Side-chain replacements in a nanobody directed at YhbH

The target is the sigma 54 modulation protein YhbH from Legionella londiniensis.

Target sequence: MQIQINPGNQVHGYQYVAKEIEAQLTKKLHRFEGYITRIEVHVEDDHQKTGENDKRCLLEARLKHHQPVVASDTAPSYKEAINGAIDKLKRALDSTIGRLSNNG

Starting nanobody, numbered sequentially along the chain: DVQLVESGGGLVQAGGSLGLSCAASGTDIALGRVGWYRQAPGKQREMVATSRKSGILNYADSAKGRFTISRDNAKNTVYLQMNSLKPEDTAVYYCNYLKDIAPGVYIGYWGQGTQVTVSS

Predicted complex (target, then binder):
């Protein structure tokens, strides 16, 4: 499972977070490692929202036998947006791989 | 059944312009996010420009002021107008579509790419 972290157009400080993102993805998605060829991470500021939720993370999981599954979340911090997107991706992969039933 | 077909790539001199098109079929791009990404040899694929279904546009710093993403929902087609091209813009350019399947969850579709080569 290869992890690629791409900075967004308006994101600052992503280099500091990159190691932690890679560690969290490896830890939380390890059981899908046989199905995932690559995860692409996109992090950006979402200046179109008012209030506190102006950080956005988008995760694209490229799969061996299925179209890519993409999850995103927004939050007041990059850490929260990333964790939220990981949780959504994990649930989507559970559903997608469970429906395929024999991709293990 | 969703297909994305890019066209308009080619060889162009530095300082020149090139327009890319992406014809979509099997889906309605008005209902999702579209974008252009590129991958140069030996480099990771990177975002160039995106257009949310709300009309919100997003550009990489390297593309701002030179590139314009647009879409024609009636023709189910995505465009990238590239001006003031530099050798650093040489890459395979990919059309991308994200189909909503739940809040914050999508199925991603990609075209096969079109080569853009900018000579100095």
């Amino acid at each position: 499972m290869q992890i690629q972290i791409n900075p967004g157009n308006q994101v600052h400080g992503y280099q500091y977070v990159a190691k932690e993102i890679e560690a969290q993805l490896t830890k939380k998605l390890h059981r899908f490692e046989g199905y995932i060829t690559r995860i692409e991470v996109h992090v950006e500021d979402d200046h179109q929202k008012t209030g506190e939720n102006d950080k956005r993370c988008l995760l694209e999981a490229r799969l061996k036998h299925h179209q890519p599954v993409v999850a995103s979340d927004t939050a007041p911090s990059y850490k929260e947006a990333i964790n939220g997107a990981i949780d959504k991706l994990k649930r989507a992969l559970d559903s997608t791989i469970g429906r395929l039933s024999n991709n293990g | 059944d969703v297909q994305l077909v890019e066209s308009g790539g080619g060889l162009v001199q530095a300082g020149g312009s090139l327009g890319l098109s992406c014809a979509a079929s099997g889906t309605d791009i008005a209902l999702g996010r579209v974008g252009w990404y590129r991958q140069a040899p030996g480099k990771q694929r990177e975002m160039v420009a995106t257009s949310r279904k709300s009309g919100i546009l997003n550009y990489a710093d390297s593309a701002k002021g030179r590139f314009t993403i647009s879409r024609d929902n009636a023709k189910n087609t995505v465009y990238l107008q590239m001006n003031s091209l530099k050798p650093e813009d040489t890459a395979v350019y990919y059309c991308n579509y994200l189909k909503d399947i739940a809040p914050g969850v999508y199925i991603g579709y990609w075209g096969q790419g079109t080569q853009v080569t900018v000579s100095s």

All structures and binding outcomes described here are computed, and none is an experimental measurement.

The first variant carries I107R and G108A in the binder's CDR3, and its predicted affinity is lower than that of the starting design. Arg107 rests against target Gln67 as isoleucine did, and Ala108 keeps the backbone hydrogen bond to target Pro68. The added charge finds no partner, but the contacts otherwise leave the decline unexplained.

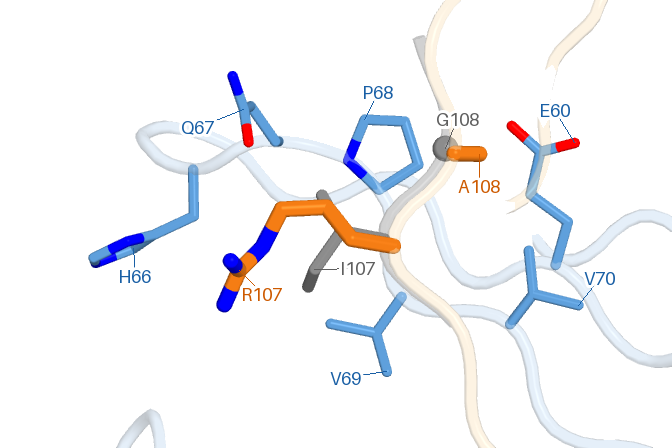
I107R and G108A near target Gln67 and Pro68, with old side chains gray, new ones orange and target residues blue. The close-ups each come from a single predicted structure, whose polar contacts are dashed; a bond that most other predictions lack is treated as absent in the text.

Pairing I107L with G108A gives higher predicted affinity, and this variant becomes the running best. Leu107 still lies against target Gln67, while the Ala108 methyl now meets target Pro68. The binder's framework Arg45 also gains a backbone hydrogen bond with target Asn6. Since both variants contain Ala108, position 107 accounts for their difference, with leucine preferred to arginine.

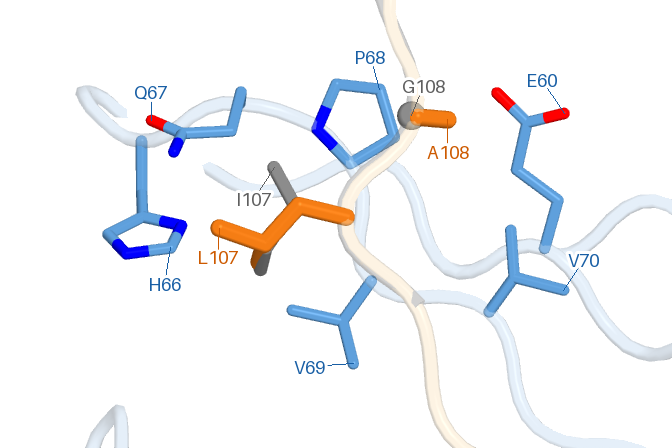
I107L and G108A beside target Gln67, Pro68 and Val69.

With S54D in CDR2 and G104D in CDR3, the binder is more likely to bind, by the model, and both replacements are carried forward. Position 54 has no lasting target contact before or after. Gly104 offered only a backbone hydrogen bond to target Ser72; Asp104 adds a second bond to that serine and a salt bridge to target Lys88. These gains probably outweigh the nearby negative charge of target Asp73 and the loosening of Leu107 from target Gln67, although neither replacement is tested alone.

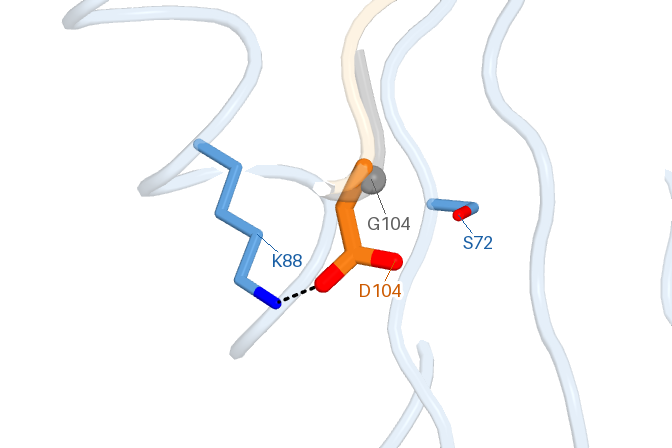
G104D with target Ser72 and Lys88.

Y106T, in CDR3, leaves the binder far less likely to bind, by the model. Tyr106 pairs its backbone with target Val70, lies against that valine and hydrogen bonds to target Arg56. With threonine, no reliable complex is predicted. The shorter side chain presumably cannot supply the ring's surface or reach.

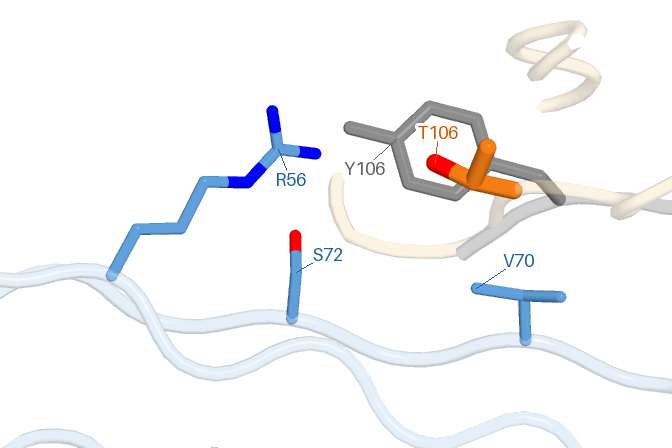
Y106T with target Arg56, Val70 and Ser72.

Predicted affinity is much lower for D104G with L107T, both in CDR3. Gly104 retains the backbone bond to target Ser72 but gives up the extra hydrogen bond and the salt bridge to target Lys88. Thr107 sits closer to target Gln67 than leucine did, while binder Arg33 and Tyr106 lose polar contacts. Removing the aspartate is the likelier cause, though the two effects are not separated.

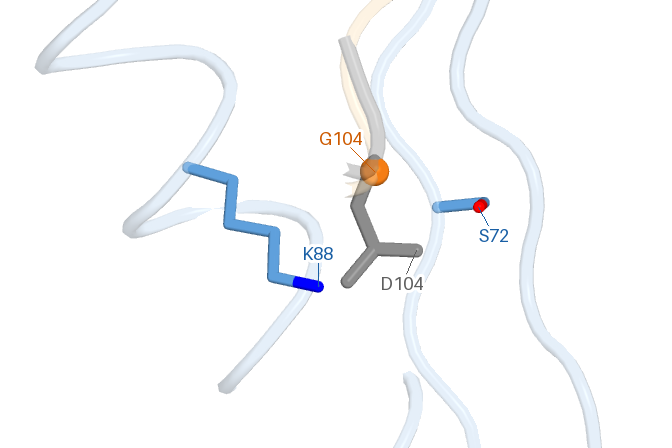
D104G with target Ser72 and Lys88.

The CDR1 replacement A30G leaves predicted affinity essentially unchanged, and the running best stands. Neither alanine nor glycine is in regular contact with the target, so the methyl group appears to contribute little.

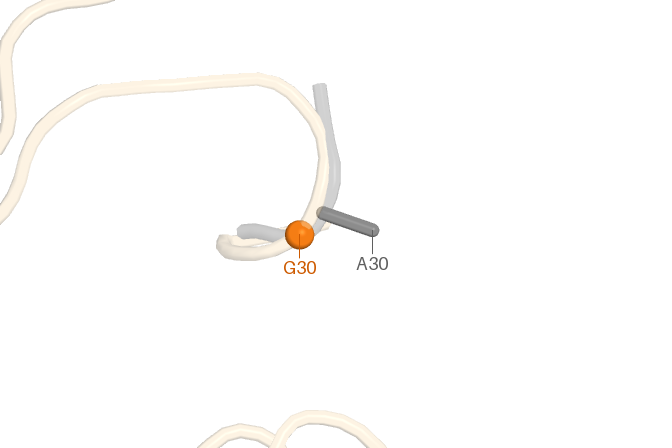
A30G, with no target residue near enough to be drawn.

Reversing a CDR1 charge with R33E results in higher predicted affinity and a new running best. Arg33 formed a salt bridge with target Glu44 and leaned on target Leu58, but it also stood near the positive charge of target Arg56. Glu33 gives up the first two contacts and forms a salt bridge with Arg56. In CDR2, Arg52 and Asn58 now settle against target Arg56 and Glu44, respectively. Turning repulsion into attraction seems to be worth more than the contacts surrendered.

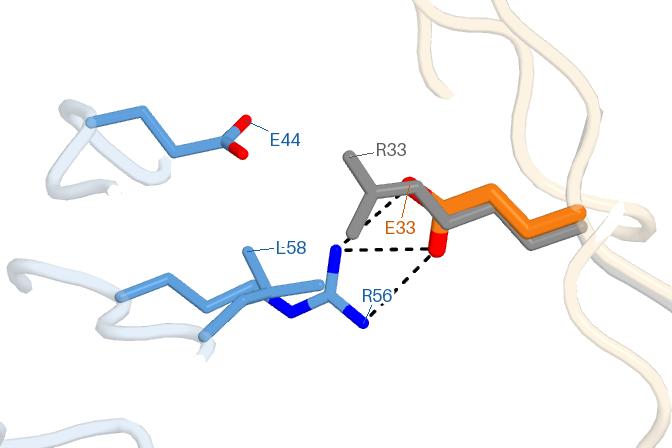
R33E with target Glu44, Arg56 and Leu58.

The variant L98Q, in CDR3, is much less likely to bind, by the model. Leu98 makes a hydrophobic contact with target Val70, which the polar glutamine does not maintain. The binder shifts, gaining some CDR3 contacts but losing the salt bridge from Glu33 to target Arg56 and the framework contacts of Tyr37 and Gln44 with target His42 and Gln4. The leucine evidently helps to seat the whole nanobody.

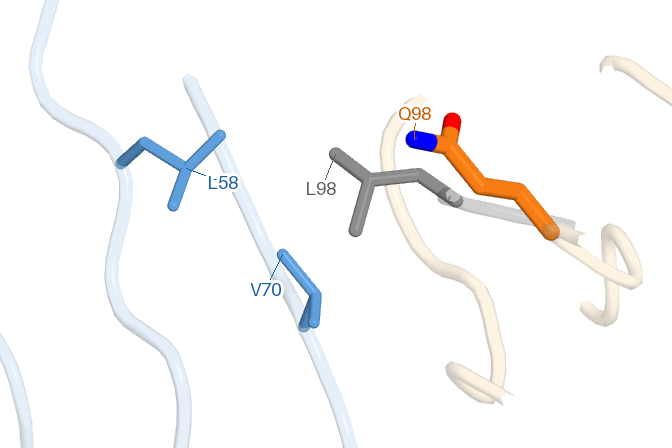
L98Q with target Leu58 and Val70.

Combining E33Y in CDR1 with D104H in CDR3 makes predicted affinity much lower. Tyr33 lies against target Arg56 and His104 against target Lys88, but both salt bridges are gone, as are the contacts of binder Arg52 and Tyr106 with Arg56. Rings seem to be poor substitutes for carboxylates opposite these basic residues, although the cost cannot be divided between the two sites.

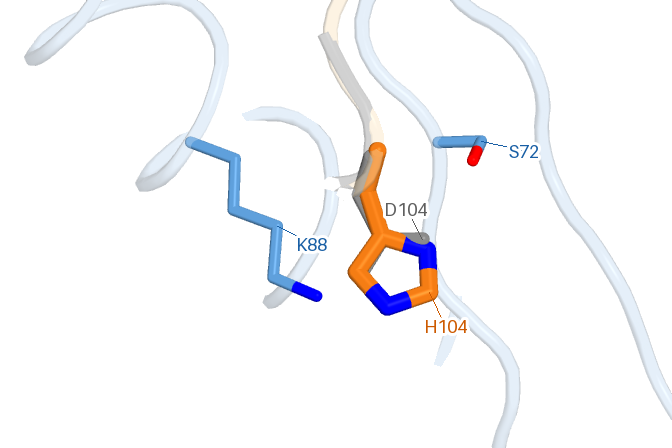
D104H with target Ser72 and Lys88.

L57K in CDR2 and Y109P in CDR3 together make the binder far less likely to bind, by the model. Leu57 had a backbone hydrogen bond with target His47, and Tyr109 rested on target Gln67; the variant yields no dependable binding arrangement. Proline, which restricts the backbone and lacks an amide hydrogen, might distort the end of CDR3, but the lysine could also contribute.

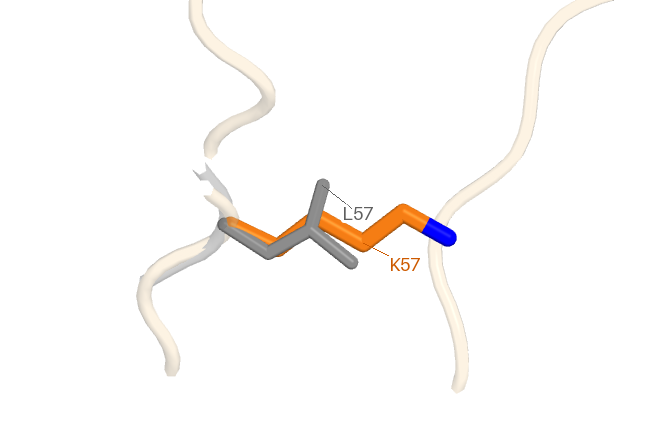
L57K, with the variant laid onto the earlier design's pose and no target residue near enough to be drawn.

For R52G in CDR2 with Y109F in CDR3, predicted affinity is lower. Glycine abandons both the salt bridge from Arg52 to target Asp46 and its contact with target Arg56. Phe109 meets target Gln67 just as tyrosine did. The missing arginine is therefore the more plausible cause, even though its removal relieves a like-charge approach to Arg56.

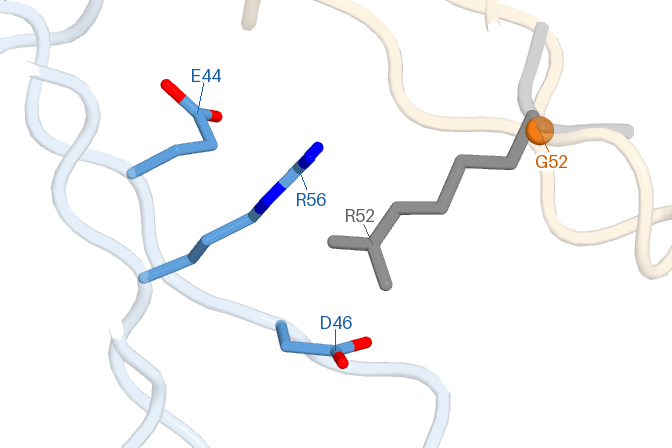
R52G with target Glu44, Asp46 and Arg56.

The CDR3 pair L98I and A108V has much lower predicted affinity. Ile98 fails to hold target Val70, and Val108 keeps its backbone bond to target Pro68 but loses one to Gln67. The binder moves much as it did with L98Q, shedding the same salt bridge and framework contacts. That resemblance suggests that position 98 needs leucine's shape as well as its hydrophobicity, though the bulkier Val108 may share responsibility.

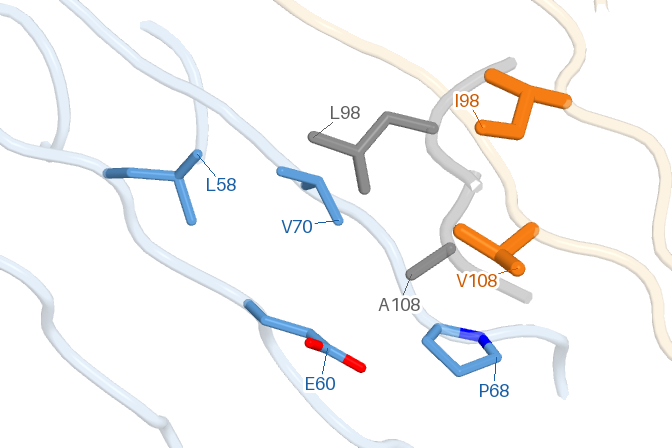
L98I and A108V with target Leu58, Glu60, Pro68 and Val70.

When L57P in CDR2 accompanies L98K in CDR3, the binder is far less likely to bind, by the model. Pro57 loses the backbone bond to target His47, and Lys98 leaves target Val70. The nanobody is again displaced, breaking the salt bridges of Glu33 and Arg52 to target Arg56 and Asp46. A charged residue is probably ill suited to this hydrophobic spot, but the proline's effect is not isolated.

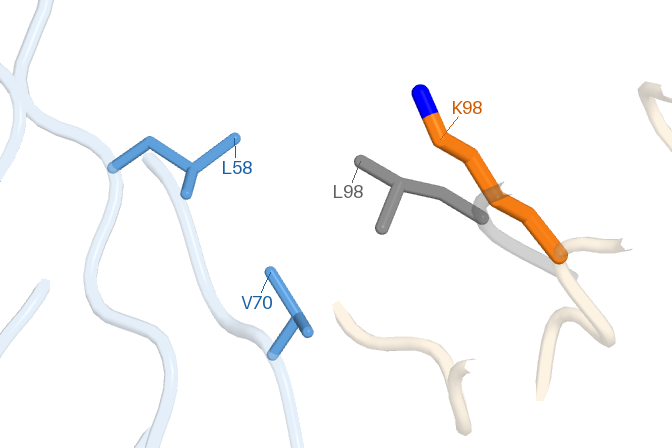
L98K with target Leu58 and Val70.

N58Y in CDR2 with Y109L in CDR3 gives about the same predicted affinity, and the pair is not retained. Tyr58 exchanges asparagine's hydrogen bond to target Glu44 for packing across target Glu44 and Asp45. Leu109 only grazes target Gln67, against which binder Leu107 now settles. These changes may each be minor, or they may offset one another.

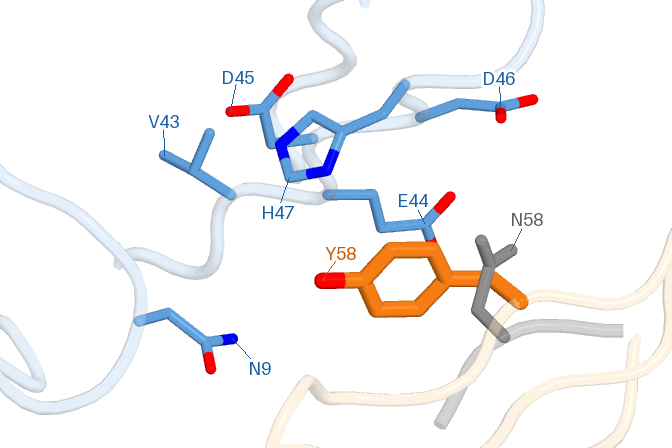
N58Y with target Asn9 and the stretch from Val43 to His47.

Predicted affinity is far lower with R52H in CDR2 and V105M in CDR3. His52 loses the salt bridge to target Asp46 and scarcely reaches target Arg56. Met105 keeps valine's contact with target Ala92 and extends to Lys88, while binder Asn58 loosens from target Glu44 and Tyr106 loses its bond to Arg56. The decline exceeds that of the Gly52 variant, so the lost salt bridge is probably only part of the cause.

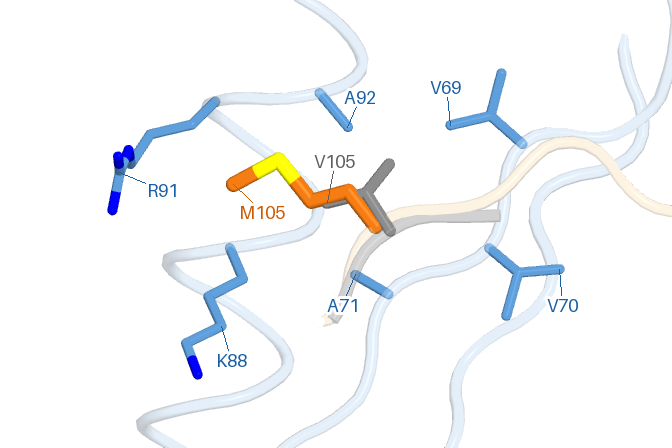
V105M with target Val70, Ala71, Lys88 and Ala92.

With T50H in CDR2, the binder is about as likely to bind as before, by the model, so threonine stays. Thr50 only brushes target Glu44, whereas His50 lies against it and forms a hydrogen bond. The contacts do not explain the lack of benefit; the cost of stripping water from the polar groups may cancel the gain.

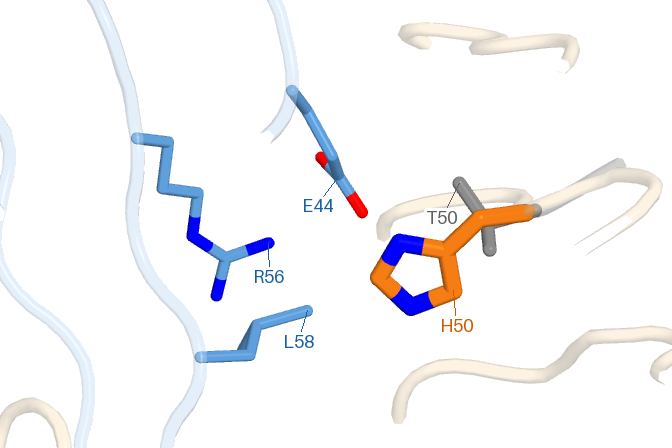
T50H with target Glu44, Arg56 and Leu58.

Y106A and L107V, neighbors in CDR3, give lower predicted affinity. Ala106 preserves the backbone pairing with target Val70 but loses the ring's packing there and its hydrogen bonds to target Arg56 and Ser72. Binder Asp104 also loses a bond to Ser72, while Val107 moves against target Gln67. The missing ring probably explains the decline, though the contacts do not show why it is milder than with threonine.

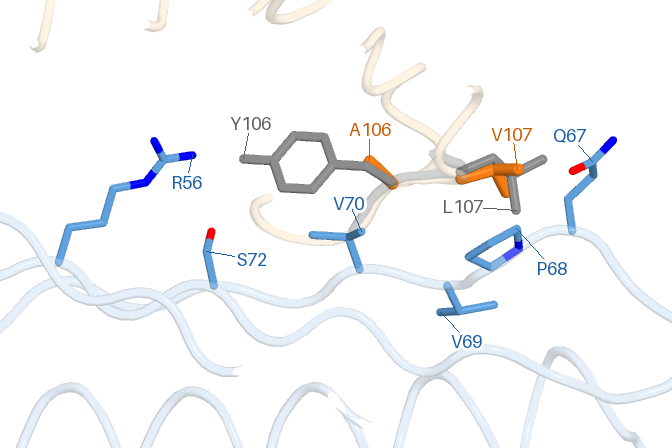
Y106A and L107V with target Arg56, Gln67, Val70 and Ser72.

Y106D, at the same CDR3 site, makes the binder much less likely to bind, by the model. Of tyrosine's contacts, only the backbone pairing with target Val70 survives, and Asp106 forms no salt bridge with target Arg56. Binder Arg52 gains one with target Glu44, but Asp104 loses a bond to target Ser72 and framework Asp61 leaves target Asn9. A short, charged side chain seems unable to replace a ring that both covers valine and reaches polar partners.

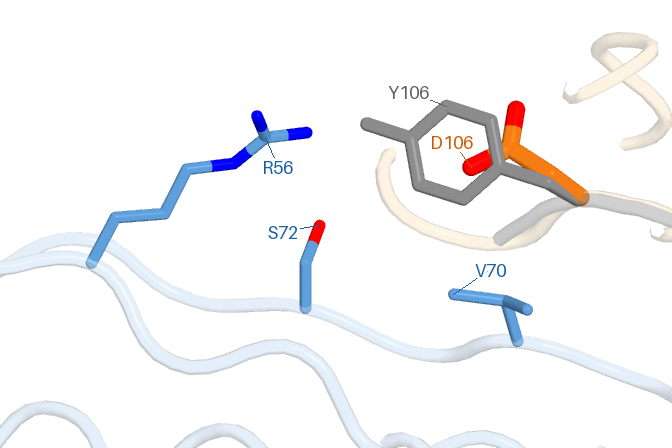
Y106D with target Arg56, Val70 and Ser72.

With D104L and V105L in CDR3, predicted affinity is far lower. Asp104 had engaged target Ser72 and Lys88, and Val105 had rested on target Ala92, but the variant cannot be placed on the target with confidence. Leucine cannot form the aspartate's salt bridge, and two larger hydrophobic side chains may crowd the site.

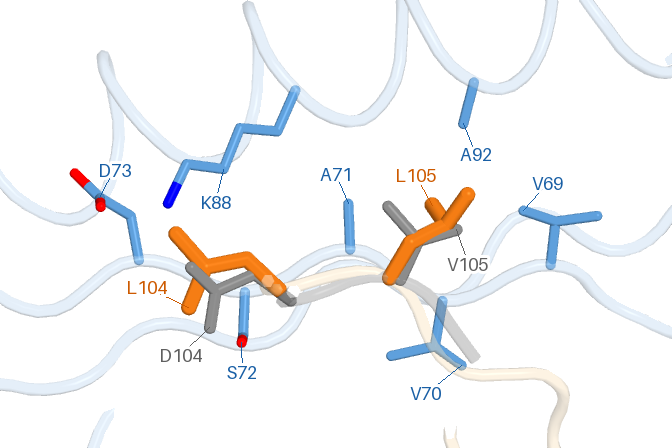
D104L and V105L, with the variant laid onto the earlier design's pose, near target Ser72, Lys88 and Ala92.

The best design overall carries R33E, S54D, G104D, I107L and G108A. Its predicted affinity is much higher than that of the starting nanobody, and its interface is modelled with confidence.

Final sequence: DVQLVESGGGLVQAGGSLGLSCAASGTDIALGEVGWYRQAPGKQREMVATSRKDGILNYADSAKGRFTISRDNAKNTVYLQMNSLKPEDTAVYYCNYLKDIAPDVYLAYWGQGTQVTVSS

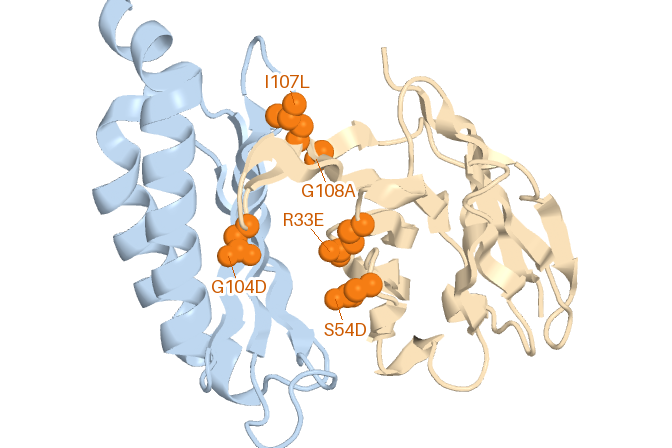
The final complex, with the target pale blue, the binder pale orange and side chains that differ from the start as orange spheres.

Against this target, the predictions favor a CDR3 whose backbone pairs with target Pro68, Val70 and Ser72, supported by leucine at binder position 98 and tyrosine at 106, both against Val70. They also favor matched charges: glutamate at 33 opposite target Arg56, aspartate at 104 opposite target Lys88 and arginine at 52 opposite target Asp46. Only the first of these is established by a single replacement. Valine at 105, leucine at 107 and alanine at 108 complete the preferred loop. The binder's framework Arg45 and Trp110 engage target Glu40 and Glu60, but their importance is untested.

Binder positions 30 and 50, and perhaps 58, appear tolerant. The predictions argue against exchanging Leu98, even for its isomer, shortening Tyr106, removing the paired charges or placing arginine at 107. Proline at 57 or 109 and larger side chains at 105 or 108 also warrant caution, although each appears only alongside another replacement.